Student: The target is a TIGR02301 family protein from Parvibaculaceae.

Target sequence: MLIALSLMMTVAAADPARANPILEDGLSRLAGTLGAVHYLRTLCRPSEGQQWRNKMLDILSSNDIDQASRNALIGAFNAGYSRQQSAHSRCTAAAANLGNTYARQGAQQARQLAGRLGS

Starting minibinder: DDDDDDDSDAKKALKIMVLMLLLEILKSALKEAEKKGDPKAVIAGQFALVFIENYIKEELKKDED

Predicted structure:
Amino acid sequence: MLIALSLMMTVAAADPARANPILEDGLSRLAGTLGAVHYLRTLCRPSEGQQWRNKMLDILSSNDIDQASRNALIGAFNAGYSRQQSAHSRCTAAAANLGNTYARQGAQQARQLAGRLGS
Amino acid sequence: DDDDDDDSDAKKALKIMVLMLLLEILKSALKEAEKKGDPKAVIAGQFALVFIENYIKEELKKDED
Repeated sequence: MLIALSLMMTVAAADPARANPILEDGLSRLAGTLGAVHYLRTLCRPSEGQQWRNKMLDILSSNDIDQASRNALIGAFNAGYSRQQSAHSRCTAAAANLGNTYARQGAQQARQLAGRLGS
Repeated sequence: DDDDDDDSDAKKALKIMVLMLLLEILKSALKEAEKKGDPKAVIAGQFALVFIENYIKEELKKDED
């Protein structure tokens, strides 16, 4: 019992691999949120719609990451887009408000990720 | 009452100032992450920039008439 607890505490304190799943999950949530905003802005603010896709492309093009991680972020972005596309076919007040809500949630998700990584 | 409007305006101004300070801190942290060559940390910060800049922009739009 005590030996197993000490090993888990040592692994938790020293193992950077335990931080990878938190970072990967946080990045995927942020990418998915950006995809949702991209669709809802395309729908309700057409002149701003491409800004959000372009920001995603800039992030991916500016950083050299492994192909699996890159594909996961692209997939999460596309899933967020498709989910909103399935739910909203035209700009209603609800769709416009939801676009604003997701944009604010993205800032919260980024703050939560930073807090989790700092612990 | 009109005093409630003034109090709400002061709280909104403080919120924007805190967000702008957070934005500058984030930009500085991103420069350090770029130096270290940790691309996933850079990506996380770049997502944060996108959303925080938009939040400030939207708050400023509410003040524009």

All structures and binding outcomes here are computed predictions, not measurements.

Is D9P+G45Y in the binder predicted to weaken binding?

Tutor: No, it is predicted to strengthen it, and this candidate becomes the working design. Binder G45 has no steady contact, whereas Y45 lies against target A114 and L117. Binder I43 also gains target L27. Covering a nonpolar patch with a ring probably helps, though D9P, which stays off the interface, is not tested separately.

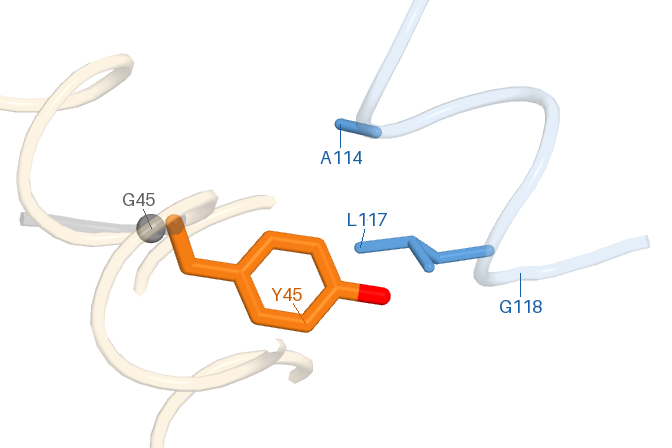
G45Y beside target A114, L117 and G118, with the old side chain gray, the new one orange and target residues blue. Only one of the repeated predictions is pictured each time, with dashes for its possible hydrogen bonds; some don't hold up in repeat predictions, and the text doesn't count them.

Student: Would Y45F+Y55E outcompete the working design?

Tutor: Plausibly not; they look evenly matched, so the working design stays. Binder F45 keeps target A114 and L117, suggesting the hydroxyl is dispensable. Binder position 55 trades packing against target R104 for contact with A107 and a salt bridge to R111, perhaps an even exchange.

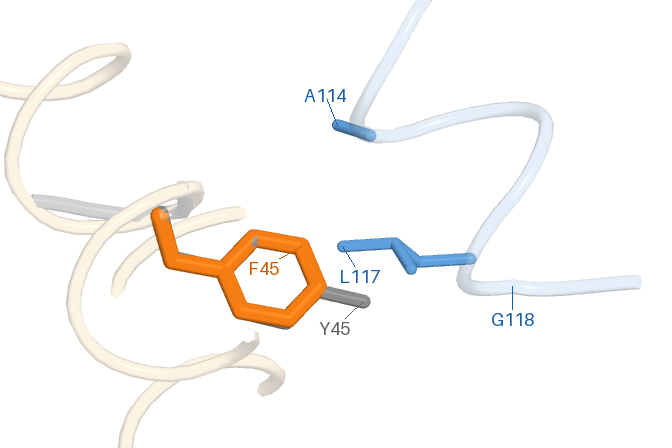
Y45F beside target A114, L117 and G118.

Student: In deciding what to keep, should we expect P39H+F47L to bind worse?

Tutor: No, about the same, and neither substitution is kept. Binder H39 adds target D64 to proline's contact with I65. Binder L47 retains target L30 and I59 but gives up L27, A31, L34 and M56. Small gains and losses elsewhere, including binder A44 reaching target L27, may even things out.

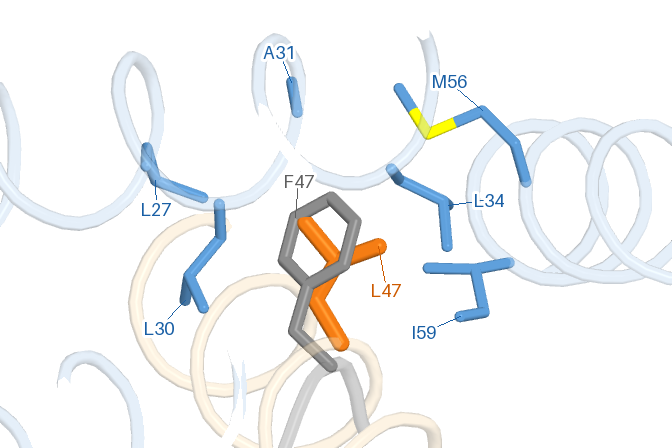
F47L among target L27, L30, A31, L34, M56 and I59.

Student: Does Q46W+E58K weaken binding in the predictions?

Tutor: Yes, greatly, so it is dropped. No reliable bound arrangement emerges, leaving only the old contacts as clues. Binder Q46 rests on target I59 and hydrogen-bonds to N63, which bulky tryptophan may be unable to reproduce. Binder E58 forms a salt bridge with target R45, which lysine would repel. Either could be responsible.

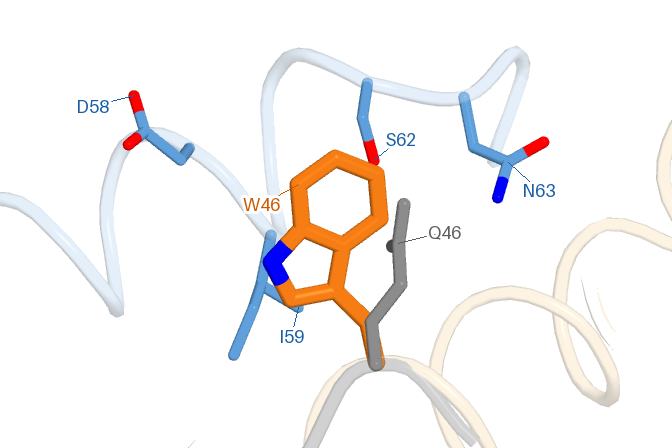
Q46W near target D58, I59, S62 and N63.

Student: Would E34Q+A41L+F47L beat the working design for the target?

Tutor: Yes, plausibly it would, and all three are carried forward. Binder A41 only grazes target L23 and L117, while L41 settles against L117. Binder L47 again narrows its contacts to target L30 and I59, and binder position 34 stays uninvolved. Since F47L appeared in an even match earlier, the added nonpolar packing at 41 is the likeliest explanation, though unproven.

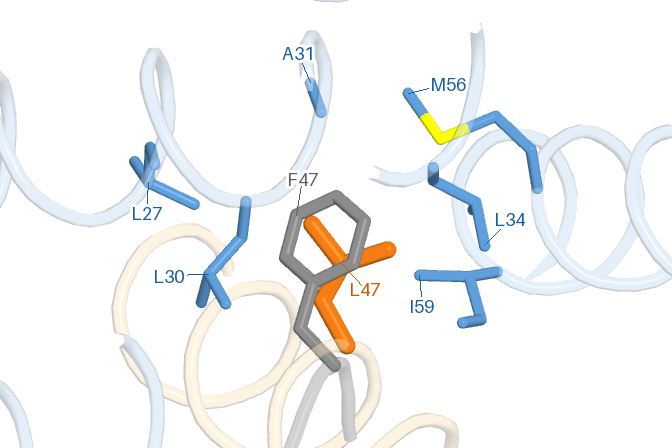
F47L with target L27, L30, A31, L34, M56 and I59.

Student: Should L47Y+N54T be expected to bind worse than the working design?

Tutor: Yes, far worse, and it is set aside. Binder Y47 keeps target L30 and I59 and adds M56, while T54 touches target W52 as asparagine did, so these contacts don't explain the loss. Phenylalanine fitted at 47, which suggests a cost for burying tyrosine's hydroxyl among nonpolar residues. Threonine, a poor helix former, could also contribute.

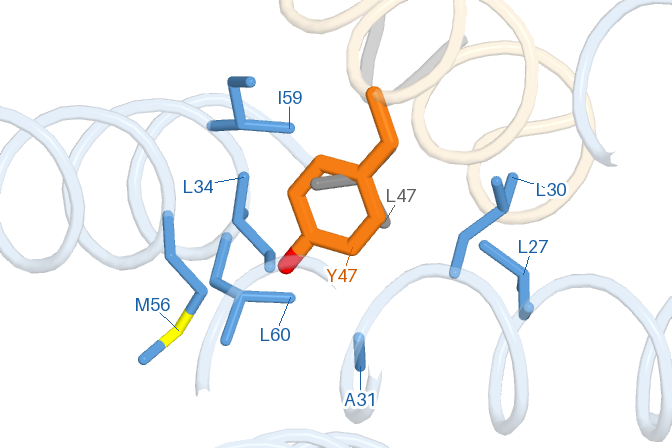
L47Y among target L30, M56, I59 and their neighbors.

Student: Is binding predicted to weaken with D1N+A48M?

Tutor: No, it is predicted to improve, making this the working design. Binder A48 reaches only target A110, whereas M48 extends to L113 and A114 as well. A long, flexible, nonpolar side chain plausibly fills space that alanine leaves empty. Binder position 1 has no steady contact either way, although its effect isn't separated.

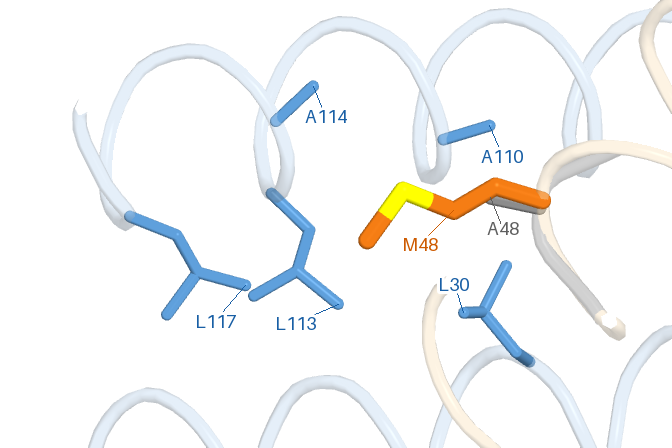
A48M beside target A110, L113 and A114.

Student: Would A29G+P39A+I43V outcompete the working design?

Tutor: Plausibly not; it looks like a tie, and nothing is adopted. Binder A39 only brushes the target loop where proline rests on D64 and I65. Binder V43 keeps target I59 and N63 but loses L27, I65 and L73. Binder K40 gains target L23 and L27, perhaps compensating, and binder position 29 is off the interface.

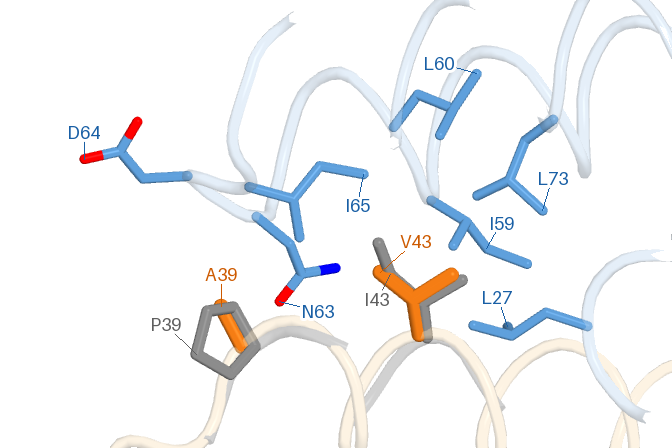
I43V and P39A near target L27, I59, N63, D64, I65 and L73.

Student: Would you expect A29S+L47K to bind worse?

Tutor: Yes, far worse, with no dependable complex predicted, so it is discarded. Binder A29 has no steady contact, but L47 sits against target L30 and I59. Lysine would put a charge in that oily pocket, the probable cause, and consistent with the tyrosine candidate.

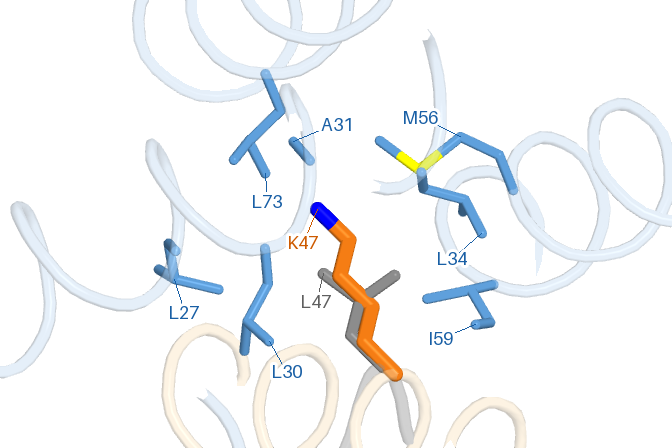
L47K, laid onto the earlier design's pose, among target L30, I59 and their neighbors.

Student: Does P39A+I43V by itself weaken predicted binding?

Tutor: No, binding looks unaffected, and the working design stands. Binder A39 retains target I65 but not D64, and binder V42 loses target N63. Binder V43 again holds just target I59 and N63, while K40 picks up target L23 and L27. This end of the interface seems to tolerate smaller side chains.

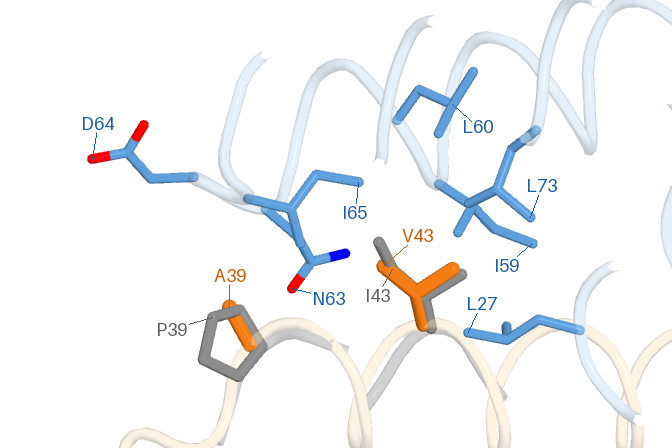
I43V and P39A beside target I59, N63, D64 and I65.

Student: Would I43V+M48R+V50I win out over the working design?

Tutor: No, plausibly it would lose by a wide margin, so it is not kept. Binder V43 behaves as before, and I50 adds target L34 to W52 and K55. Binder R48 keeps methionine's partners, adds target L30 and hydrogen-bonds to the backbone of A110. Those gains may not repay burying a charge among nonpolar residues. With I43V tolerated earlier, M48R is the main suspect, but V50I isn't cleared.

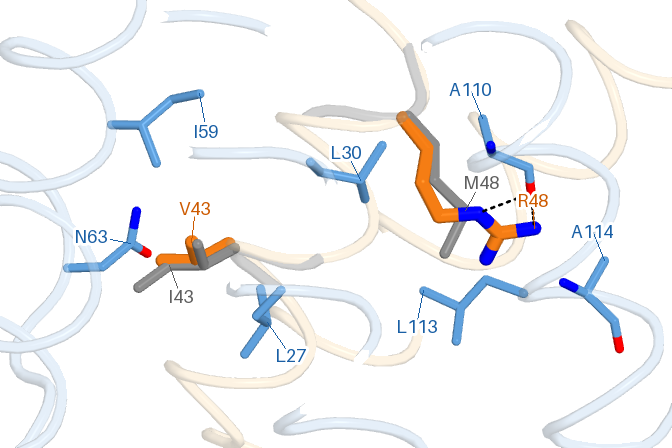
I43V and M48R with target I59, N63, L30, A110, L113 and A114.

Student: Should we expect worse binding from L41A+V42K+F51L?

Tutor: Yes, worse than the working design, which stays. Binder A41 lets go of target L117 and merely grazes L23. Binder L51 keeps target L30, L34 and G106 but loses T33 and A107. Binder K42 adds a hydrogen bond to its contact with target N63, apparently too little to offset the lost packing. The blame can't be divided among the three.

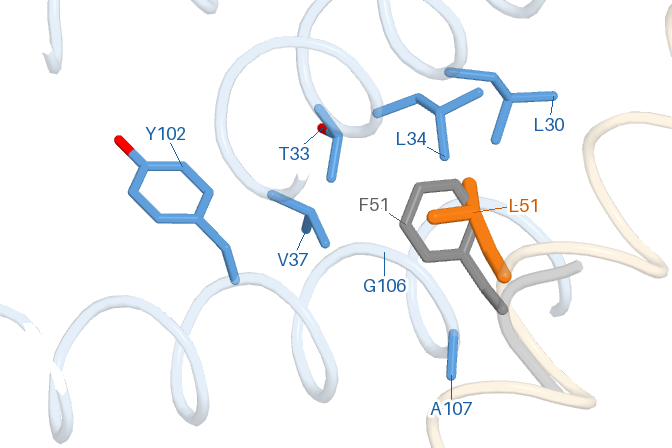
F51L among target L30, T33, L34, G106 and A107.

Student: Is P39E+M48L predicted to weaken binding?

Tutor: Yes, sharply, and it is dropped. Binder E39 loses target I65 and stays against D64, bringing like charges together. Binder L48 touches target A110 and R111 but misses L113 and A114, so branched leucine may not follow methionine's path. Either change could account for the result.

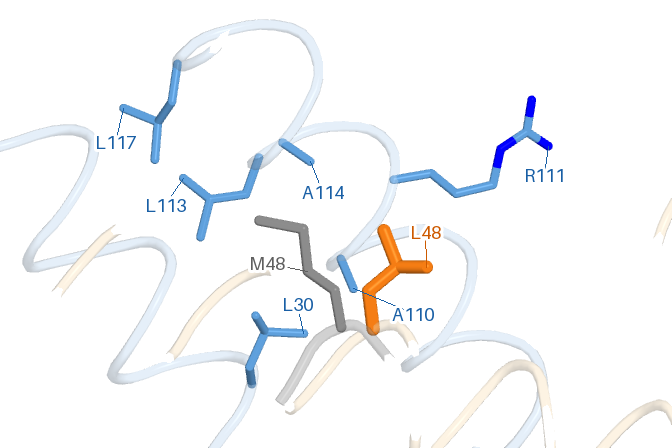
M48L near target A110, R111, L113 and A114.

Student: Would P39A+V42T outcompete the working design?

Tutor: Plausibly not; they look level, so nothing changes. Binder A39 loosens proline's contact with target D64 and I65, and T42 only skims target N63, where valine packs. These contacts with the target loop appear to contribute little.

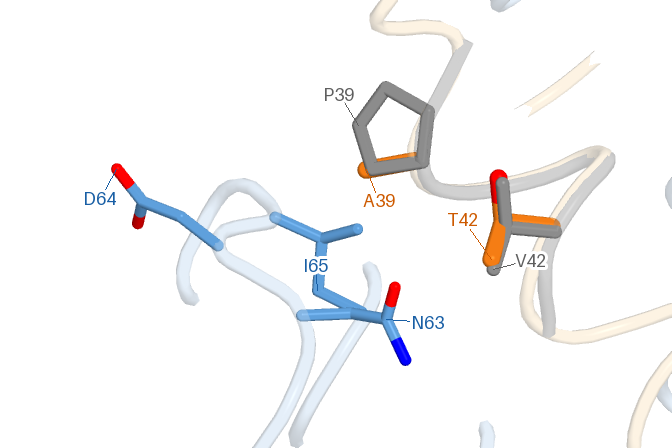
P39A and V42T beside target N63, D64 and I65.

Student: For choosing what to keep, is I43V+L60K expected to bind worse?

Tutor: No, about the same, and we keep the working design. Binder V43 once more gives up target L27, I65 and L73 as binder K40 gains target L23 and L27. Binder position 60 has no steady contact as leucine or lysine, which may be why a charge is tolerated there.

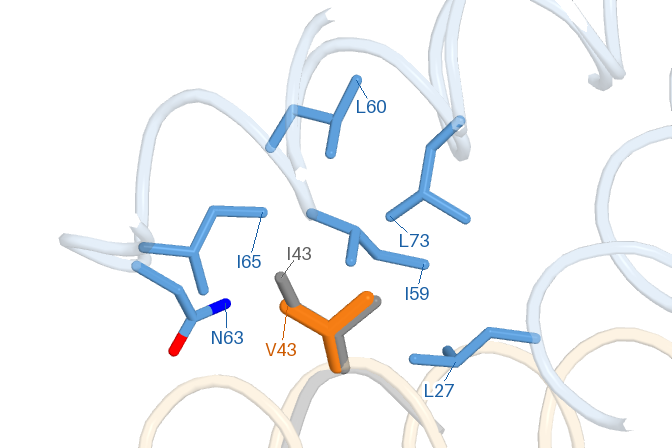
I43V with target L27, I59, N63, I65 and L73.

Student: Does P39K+M48W+F51P weaken binding in the predictions?

Tutor: Yes, severely, and it is discarded. No trustworthy bound structure appears, so the reasons are inferred. Proline at binder 51 removes the ring lying against target L30, T33, L34, G106 and A107, and probably disrupts the helix. Tryptophan may overfill methionine's site by target A110, L113 and A114. Lysine's effect at binder 39, beside target D64 and I65, can't be separated.

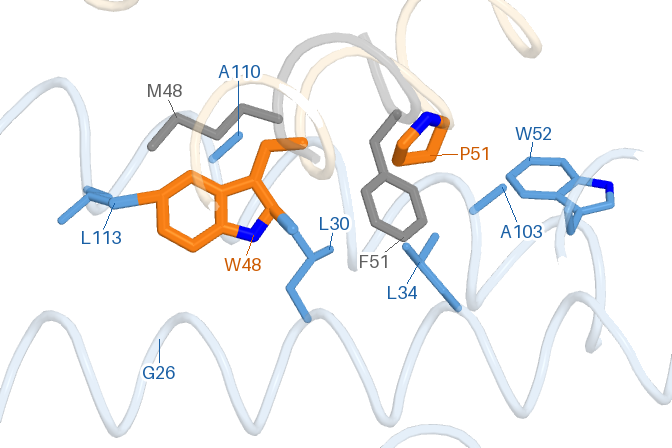
F51P and M48W near target L30, L34, W52, A110 and L113.

Student: Would L23Q+E64A in the binder outcompete the working design?

Tutor: Plausibly not; they look evenly matched, and it isn't adopted. Neither binder position has a steady target contact before or after, which fits the unchanged prediction.

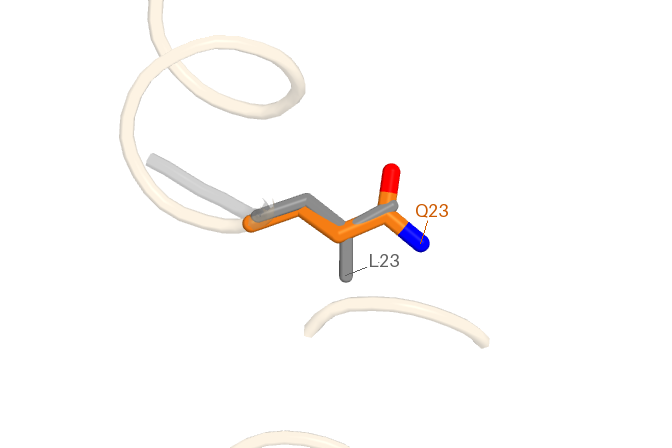
L23Q in the binder, with no target residue close enough to be drawn.

Student: Which design comes out best overall?

Tutor: The working design, carrying D1N+D9P+E34Q+A41L+G45Y+F47L+A48M. It is predicted to bind far better than the start, with a confidently modelled interface.

Final sequence: NDDDDDDSPAKKALKIMVLMLLLEILKSALKEAQKKGDPKLVIAYQLMLVFIENYIKEELKKDED

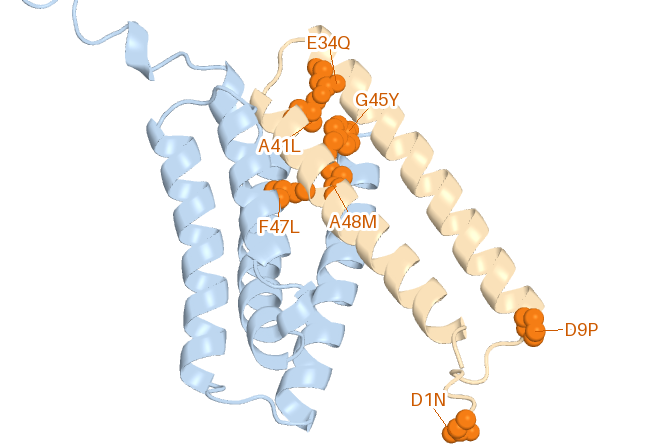
The whole final complex, with the target pale blue, the binder pale orange and side chains that differ from the start as orange spheres.

Student: What does this target want from a binder?

Tutor: The predictions favor a largely nonpolar face on the binder's second helix. At its center, they favor leucine or phenylalanine at binder 47 against target L30 and I59, methionine at 48 against target A110, L113 and A114, and phenylalanine at 51 against target L30, T33 and L34. Leucine at binder 41 covers target L117. An aromatic ring at 45 also looks useful, although its contacts are not among the steady ones in the final model.

Around that core, the favored design keeps polar partners: binder K40 with target E24 and S69, binder Q46 with target N63, and binder E58 with target R45. Binder 39, 42 and 43 accept modest changes, and 55 seems to take tyrosine or glutamate.

Bearing in mind that these substitutions came in combinations, the predictions argue against charge at binder 47 or 48, a hydroxyl at 47, leucine or tryptophan at 48, a smaller side chain or proline at 51, an acid facing target D64, and tryptophan at 46 together with a reversed charge at 58.